Client: The target is a bacterial protein-tyrosine-phosphatase, with this sequence: MHLLFLCSQNKRRSLTAEKLFDGQNGHQARSAGTENNARIKLTPGLVGWADIIFCMEKKHVRRLKEKYSDIIADKTVICLNIPDDYSYMDDDLCELFESVVPEYL

The starting binder is an antibody Fv: VH: QVQLQQSGPRLVRPSQTLSLTCAISGDSISDIGIFWNWIRQSPSRGLEWLGYTYFLRSWRNDYAVSVKSRITVNPDTSRNQFTLQLNSVTPEDTALYYCARLQPFFGLDYWGQGTLVTVSS VL: QSALTQPASVSGSPGQSITISCTGTSSDVVKWRHVSWYQQHPDKAPKVLLYYKGKRSSGVSSRFSGSKSGNTASLTISGLQAEDQADYHCSSRADRYTVVFGGGTKLTVL

Here is the predicted structure of the unmutated complex.
């Protein structure tokens, strides 16, 4: 499956998830940020590429729906409710992703 | 501004079922990563965690060993609330009961107002 | 019996610092990421003070701080004030999903 992970800046949460799941069990993972100054800004191409979109917070779901409602109408969008309290590749963050994300794969 | 509002009877007779309801406003009961808990407090036992329900693809529960044979925590998504049922109560179940919200790593950050339940003939 | 042990009571005078301990049966019971502290005034629900490696909840004074050493987590209250008089509870997890509480500590401000 193609997995897309979204947060605001794409520096910590969503990038961590990409690194954990890309190339695992036949999946491909990518990540992006919803904000203009993100490391990788979300694009229509990334949205279209995804089979499942994982958002860190409800505000990311709202931004996705505001800009790309046409593209996501038939896609699975999951809000993980993971706040911006973790460093990149934080062991606790990794454990949280590993306990939740596979349930939807 | 999440708020938890409790309701239910304050007097229950021995051997009956204690039933309490916790209504949630400002949040959704089915949010992934959120655990909806029941906790009780008595002078002899202090705070005692009883169990929770949470949604991860399906509804799931976990319960304290001390009450596991008698407890059920049920979500009601249409009313955005969850319930405690504790069967076969005895006077030892007399306590102040709380519902509370838990996010992993963030503790029990929102609590209901408390319901003092007395189990007595 | 709780897996977490707290002193039944502690006391201090205004302006002093006090520390409340929370000791588990092993370091696995008292993992720093799972430790939370709650303040409870009479006839009120508990209110979270500290969580996740000693982070303070919104609106909580910096006079409240947390630490961990071995099997013991500690809550420190500096510059003790009269309104700090309350019950204090620690919590952690016995396993991935099981929540446990300490027995509670009554703080008296003299």
């Amino acid at each position: 499956m193609h997995l897309l992970f979204l947060c605001s800046q794409n520096k910590r949460r969503s990038l961590t998830a990409e690194k954990l799941f890309d190339g695992q069990n036949g999946h491909q993972a990518r990540s992006a940020g919803t904000e203009n100054n993100a490391r990788i800004k979300l694009t229509p191409g990334l949205v279209g590429w995804a089979d499942i979109i994982f958002c860190m917070e409800k505000k990311h779901v709202r931004r996705l729906k505001e800009k790309y409602s046409d593209i996501i109408a038939d896609k699975t969008v999951i809000c993980l409710n993971i706040p911006d309290d973790y460093s990149y590749m934080d062991d606790d963050l990794c454990e949280l992703f590993e306990s939740v994300v596979p349930e939807y794969l | 501004q999440v708020q938890l509002q409790q309701s239910g009877p304050r007097l229950v007779r021995p051997s009956q079922t204690l039933s309490l309801t916790c209504a949630i406003s400002g949040d959704s009961i089915s949010d992934i990563g959120i655990f909806w808990n029941w906790i009780r407090q008595s002078p002899s036992r202090g705070l005692e965690w009883l169990g929770y329900t949470y949604f991860l693809r399906s509804w799931r529960n976990d319960y304290a060993v001390s009450v596991k044979s008698r407890i059920t925590v049920n979500p009601d998504t249409s009313r955005n609330q969850f319930t405690l049922q504790l069967n076969s109560v005895t006077p030892e179940d007399t306590a102040l009961y709380y519902c509370a919200r838990l996010q992993p790593f963030f503790g029990l950050d929102y609590w209901g107002q408390g319901t003092l339940v007395t189990v007595s003939s | 019996q709780s897996a977490l042990t707290q002193p039944a009571s502690v006391s201090g005078s205004p302006g002093q610092s006090i520390t409340i301990s929370c000791t588990g049966t092993s370091s696995d019971v008292v993992k720093w990421r799972h430790v939370s502290w709650y303040q409870q005034h009479p006839d009120k629900a508990p209110k979270v003070l500290l969580y996740y490696k000693g982070k303070r909840s919104s609106g909580v004074s910096s006079r409240f701080s947390g630490s961990k050493s071995g099997n013991t987590a500690s809550l420190t209250i500096s510059g003790l004030q009269a309104e700090d008089q309350a019950d204090y509870h620690c919590s952690s997890r016995a396993d991935r999903y099981t929540v446990v509480f300490g027995g509670g500590t009554k703080l008296t401000v003299l």

Where does it sit?

Consultant: On a largely acidic surface, running from a strand and loop around target Asn81 and Asp85 into a helical stretch from Asp92 to Tyr104, with Lys58 also in reach. I label binder residues heavy or light, numbered sequentially along each chain. All the structures and binding effects here are computed rather than measured.

Client: What does heavy Arg57 to His do?

Consultant: It ranks lower than the start. The arginine, in CDR-H2, hydrogen-bonds to the backbone of target Glu103 and meets target Tyr104 through packing and a backbone hydrogen bond. Histidine may lack the reach, but the variant has no reliable pose to confirm that.

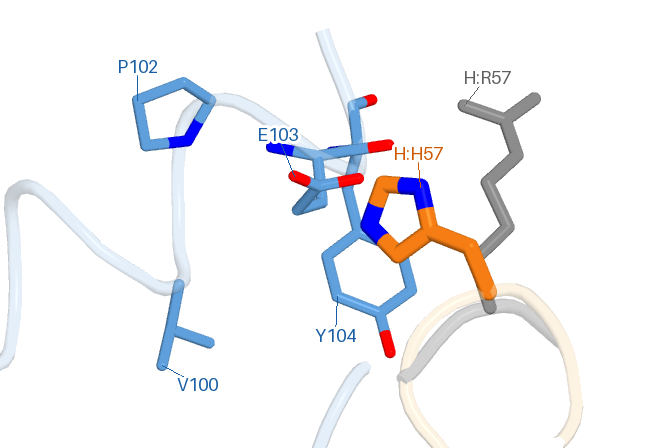
Heavy Arg57 to His overlaid on the earlier pose, with the old side chain gray, the new one orange and target residues, including Glu103 and Tyr104, blue. The close-ups each come from a single predicted structure, whose polar contacts are dashed; only those that persist from model to model count as bonds in the text.

Client: And heavy Phe106 to Arg?

Consultant: It is predicted to bind much more tightly and becomes the running best. In CDR-H3, phenylalanine rests against target Pro83 and Asp85. Arginine keeps the proline contact and forms a salt bridge with Asp85, probably a better match for an acid. Among other shifts, light Lys55 loses its bridge to that aspartate, while light Arg93 gains one to target Glu95.

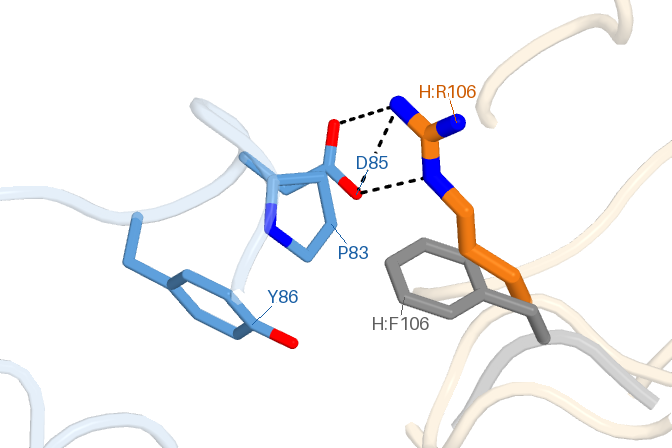
Heavy Phe106 to Arg beside target Pro83, Asp85 and Tyr86.

Client: How about heavy Asp31 to Tyr?

Consultant: This variant comes out far behind the running best in the prediction. The CDR-H1 aspartate pairs with target Lys58, a salt bridge that neutral tyrosine cannot make. The new pose is too uncertain to show whether that loss is the cause.

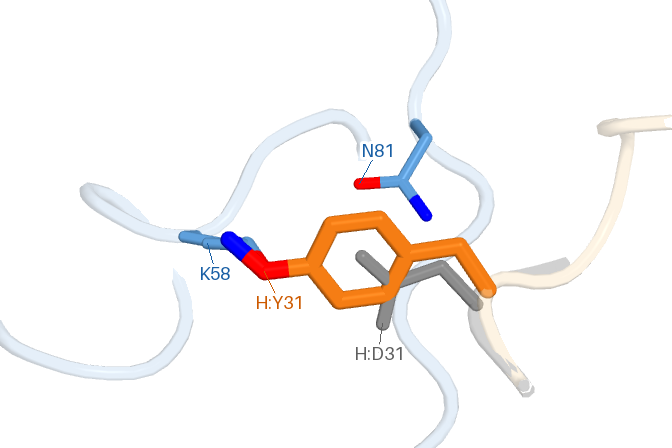
Heavy Asp31 to Tyr near target Lys58 and Asn81.

Client: And heavy Asp31 to Lys?

Consultant: It also ranks far lower, again without a trustworthy pose. Reversing the charge plausibly turns attraction to target Lys58 into repulsion.

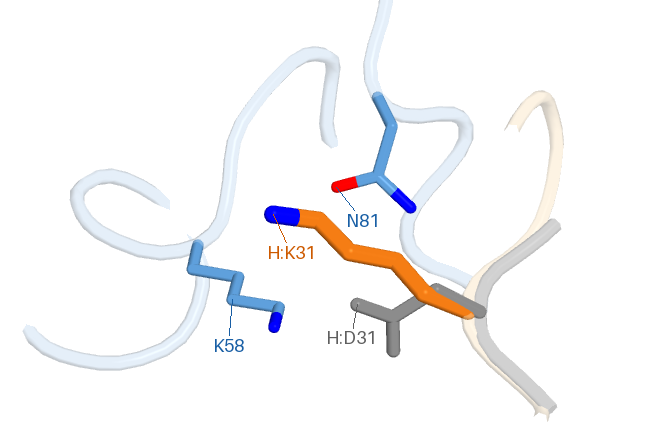
Heavy Asp31 to Lys, overlaid on the earlier pose near target Lys58 and Asn81.

Client: What about light Tyr97 to Phe?

Consultant: Predicted binding is much weaker. This CDR-L3 tyrosine hydrogen-bonds to target Glu95, and phenylalanine keeps the ring but lacks the hydroxyl. That suggests the bond matters here, although the variant cannot be placed with confidence.

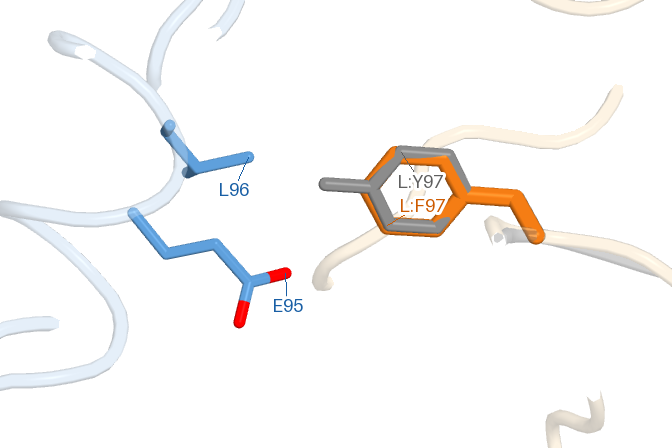
Light Tyr97 to Phe, overlaid on the earlier pose by target Glu95 and Leu96.

Client: How does heavy Gln103 to Ser fare?

Consultant: It ranks far lower. Glutamine reaches from CDR-H3 to hydrogen-bond with the backbone of target Asn81 and lie against target Pro83. Serine, apparently too short, holds no lasting contact. Packing on target Leu96 and Val100 also suffers, and light Tyr52 loses its hydrogen bond to target Asp92.

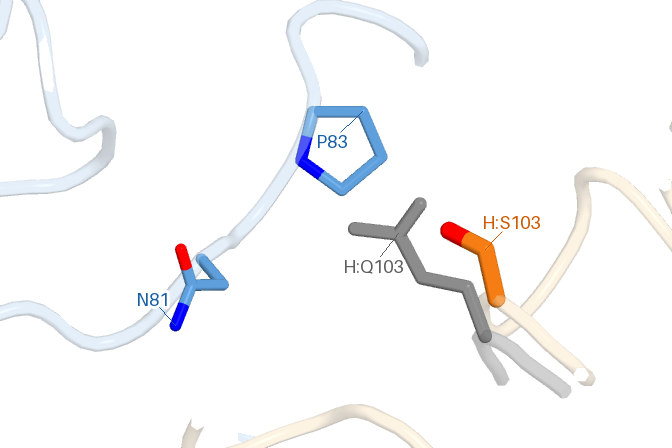
Heavy Gln103 to Ser with target Asn81 and Pro83.

Client: And heavy Ile34 to Glu?

Consultant: The prediction puts it far behind. Isoleucine only grazes target Asn81, whereas glutamate forms a salt bridge with target Lys58, and light Lys53 gains one with target Asp92. But heavy Arg57 stops packing against target Glu103 and Tyr104, and heavy Gln103 loses its bond to the target backbone. The new charge pairs seem not to repay those losses.

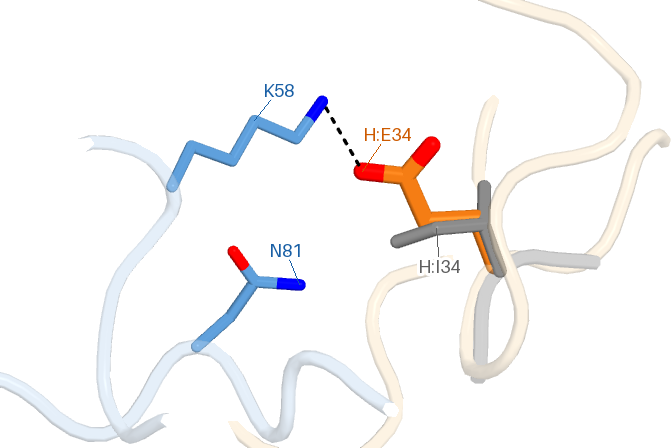
Heavy Ile34 to Glu near target Lys58 and Asn81, with the old binder overlaid on the new pose.

Client: What happens with heavy Arg106 to Asn?

Consultant: It is predicted to bind more weakly. Arginine's packing on target Pro83 and salt bridge to target Asp85 dwindle to glancing contacts. Light Lys55 regains its bridge to Asp85, but that appears a poor substitute for a long, positive side chain at heavy position 106.

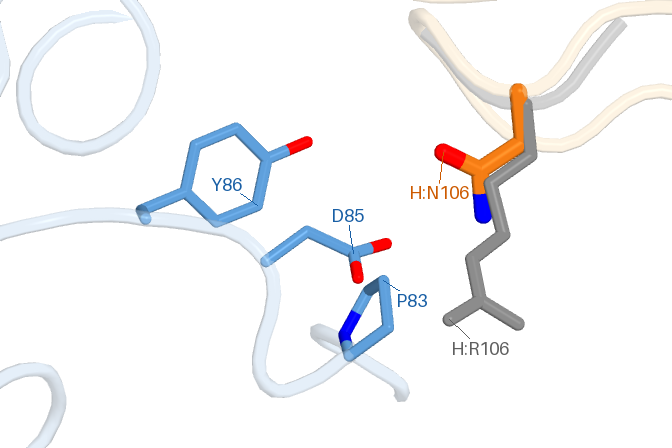
Heavy Arg106 to Asn beside target Pro83, Asp85 and Tyr86.

Client: And heavy Gln103 to Asp?

Consultant: That ranks far lower. The binder adopts a different pose, with aspartate hydrogen-bonding to target Tyr88 in place of glutamine's contacts with target Asn81 and Pro83. As with serine, lost reach may be responsible, and a negative charge near this acidic surface could add to the cost.

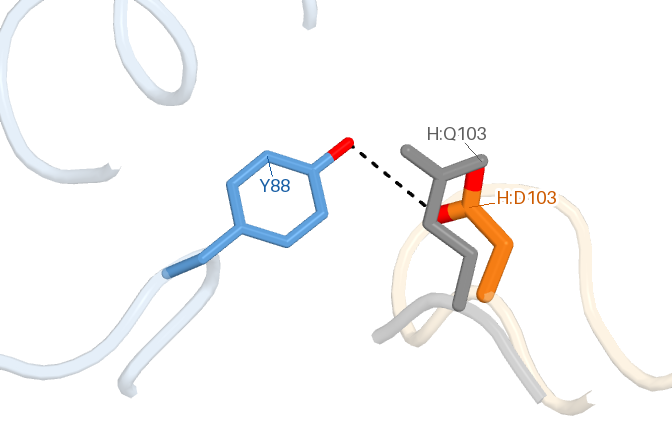
Heavy Gln103 to Asp near target Tyr88, with the old binder overlaid on the new pose.

Client: What of heavy Arg57 to Asn?

Consultant: It comes out far behind in the prediction. Asparagine preserves the hydrogen bond to the backbone of target Glu103 and the contact with target Tyr104, but no longer packs against Glu103. Arginine's length and charge may both help, though so small a contact change hardly explains so large a drop.

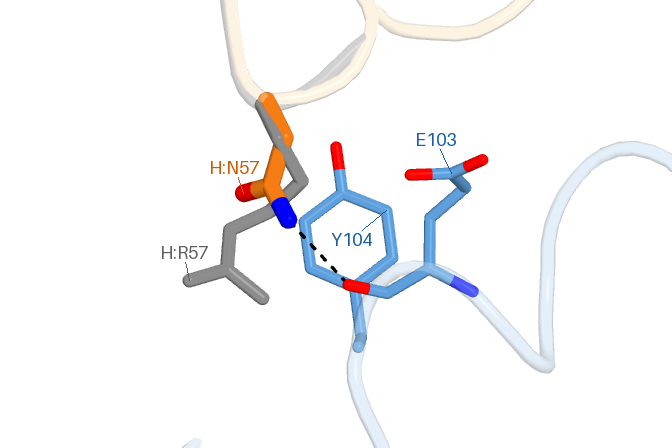
Heavy Arg57 to Asn with target Glu103 and Tyr104.

Client: How about heavy Gly33 to Arg?

Consultant: Much weaker binding is predicted. Glycine just brushes target Leu80, while arginine lies against target Leu96 and Val100 and hydrogen-bonds to target Ser99. Meanwhile, the hydrogen bonds from heavy Gln103 to target Asn81 and from light Tyr97 to target Glu95 disappear. The added bulk probably displaces more useful contacts.

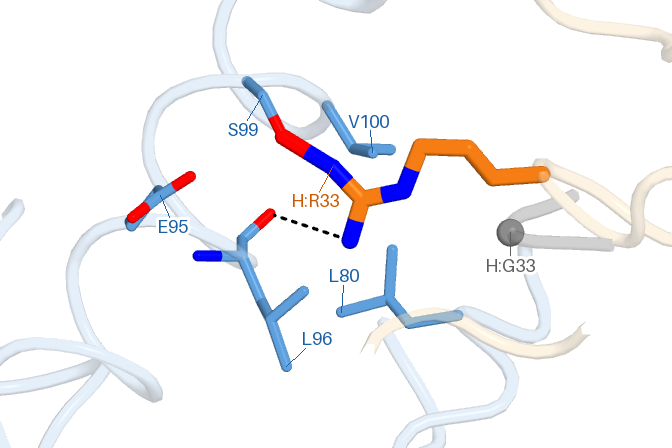
Heavy Gly33 to Arg among target Leu80, Leu96, Ser99 and Val100.

Client: And heavy Ile32 to Pro?

Consultant: It ranks far lower. Isoleucine nestles against target Val100 and Tyr104, and its backbone hydrogen-bonds to target Asn81. Proline restricts the backbone and has no amide hydrogen, so it could upset both roles, but no dependable pose shows this.

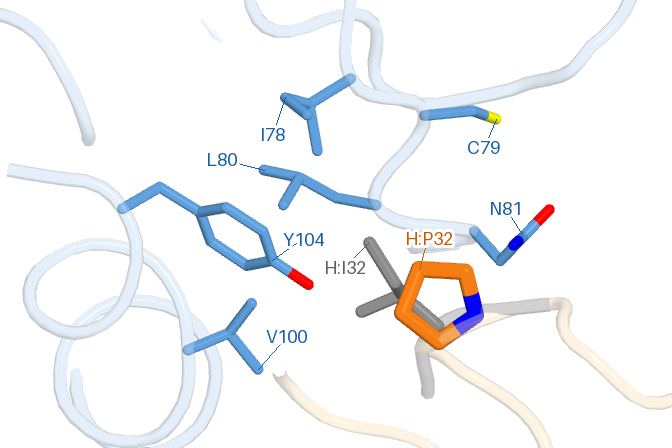
Heavy Ile32 to Pro, overlaid on the earlier pose near target Asn81, Val100 and Tyr104.

Client: What does light Arg33 to Asn do?

Consultant: It ranks higher and joins heavy Arg106 in the running best. In CDR-L1, arginine's packing and salt bridge with target Asp92 give way to a hydrogen bond. Light His34 now also bonds to Asp92, light Lys53 pairs with target Asp90, and light Tyr97 meets target Leu96. The smaller residue may let its neighbours settle closer, outweighing the lost charge.

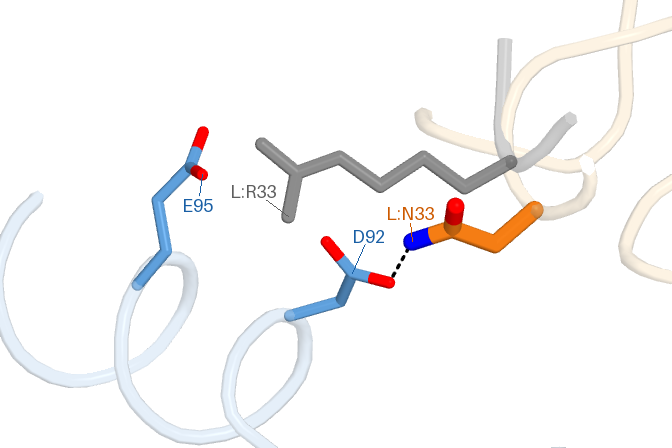
Light Arg33 to Asn beside target Asp92 and Glu95.

Client: And heavy Phe105 to Pro?

Consultant: This mutation comes out ahead in the prediction and is carried forward too. Phenylalanine touches target Tyr86, Asp92 and Leu96, whereas proline sits against the target loop at Pro83, Asp85 and Tyr86. New packing links heavy Ile32 to target Leu80, light His34 to target Asp92 and light Tyr51 to target Asp85. Some packing on target Leu96 and Val100 goes, as does light Tyr97's bond to target Glu95. Proline's compact ring may shape CDR-H3 to fit the loop.

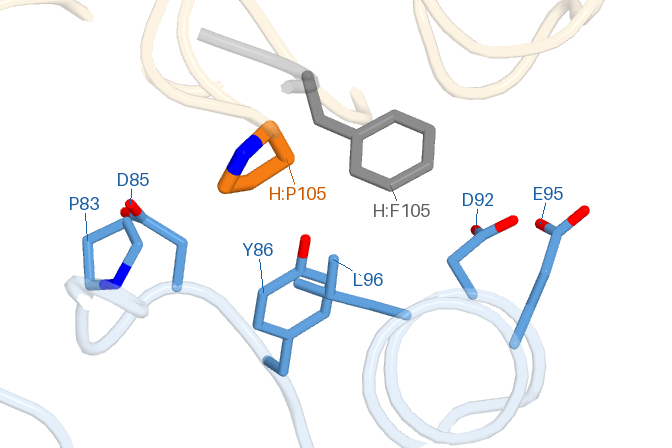
Heavy Phe105 to Pro with target Pro83, Asp85, Tyr86, Asp92 and Leu96.

Client: How does heavy Arg60 to Lys compare?

Consultant: It ranks about level, so the running best keeps arginine. The salt bridge to target Glu103 is lost and lysine finds no stable partner, suggesting that this bridge contributes little.

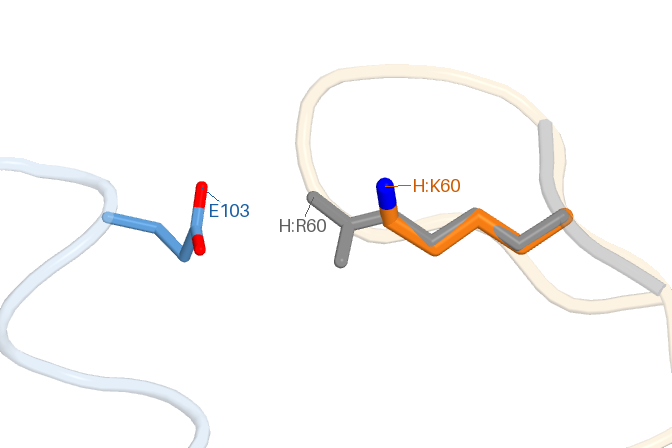
Heavy Arg60 to Lys near target Glu103.

Client: What about heavy Asp31 to Tyr on this running best?

Consultant: Predicted binding is essentially unchanged, and aspartate stays. Tyrosine packs against target Lys58 in place of the salt bridge. Heavy Asp27 also loses its bridge to that lysine, while light Tyr52 gains contact with target Asp85. The same mutation ranks far lower in the earlier design, so light Asn33 and heavy Pro105, alone or together, may make this position more tolerant.

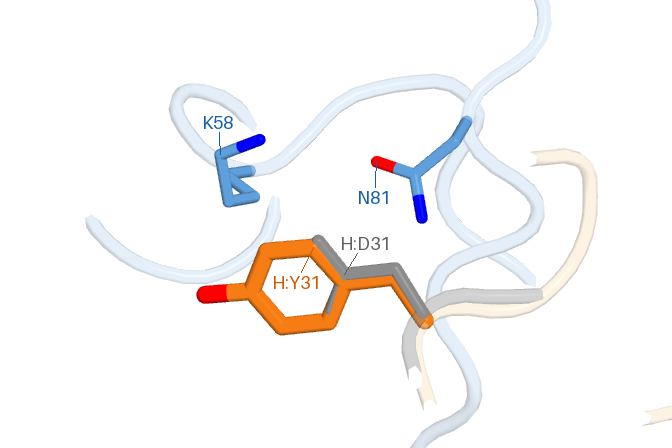
Heavy Asp31 to Tyr beside target Lys58 and Asn81.

Client: And light Tyr52 to Leu?

Consultant: It falls far behind in the prediction. The CDR-L2 tyrosine lies against target Tyr86 and Asp92 and hydrogen-bonds to target Asp90 and Asp92, while leucine merely skims target Asp85. Light Asn33 and Lys53 lose their links to target Asp92 and Asp90, respectively, and heavy Ile32 leaves target Leu80. The ring and hydroxyl probably support a wider network, though this variant cannot separate their roles.

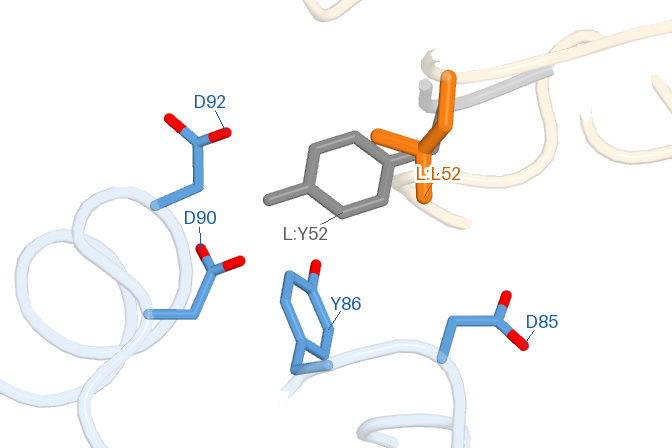
Light Tyr52 to Leu among target Asp85, Tyr86, Asp90 and Asp92.

Client: Which design is best overall?

Consultant: The one combining heavy Phe106 to Arg, light Arg33 to Asn and heavy Phe105 to Pro. It ranks far higher than the start, with a confidently modelled interface. Its sequence is: VH: QVQLQQSGPRLVRPSQTLSLTCAISGDSISDIGIFWNWIRQSPSRGLEWLGYTYFLRSWRNDYAVSVKSRITVNPDTSRNQFTLQLNSVTPEDTALYYCARLQPPRGLDYWGQGTLVTVSS VL: QSALTQPASVSGSPGQSITISCTGTSSDVVKWNHVSWYQQHPDKAPKVLLYYKGKRSSGVSSRFSGSKSGNTASLTISGLQAEDQADYHCSSRADRYTVVFGGGTKLTVL

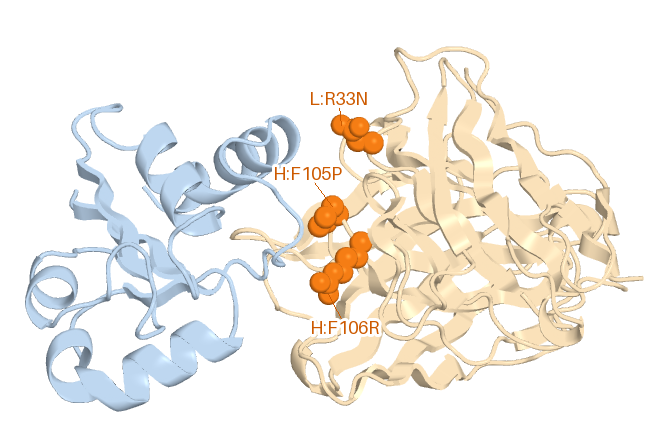
The whole final complex, with the target pale blue, the binder pale orange and side chains that differ from the start as orange spheres.

Client: So what does this target want from a binder?

Consultant: Along the target loop from Asn81 to Tyr86, the predictions favor glutamine at heavy 103 to reach the backbone, a compact proline at heavy 105, and arginine at heavy 106 to pair with target Asp85. Around target Asp90 and Asp92, they favor hydrogen-bond donors: light Tyr52 and the small light Asn33, supported by light His34 and Lys53. Near target Tyr104, they prefer the hydrophobic heavy Ile32 and the long heavy Arg57.

Heavy Asp31, facing target Lys58, and the hydroxyl of light Tyr97 look worth keeping, though their value may depend on the surrounding design, while heavy position 60 tolerates lysine. The predictions argue against shortening heavy Arg57, Gln103 or Arg106, against leucine at light 52, and against lysine at heavy 31, proline at heavy 32, arginine at heavy 33 or glutamate at heavy 34. They favor contacts that fit together over an added salt bridge that disturbs its neighbours.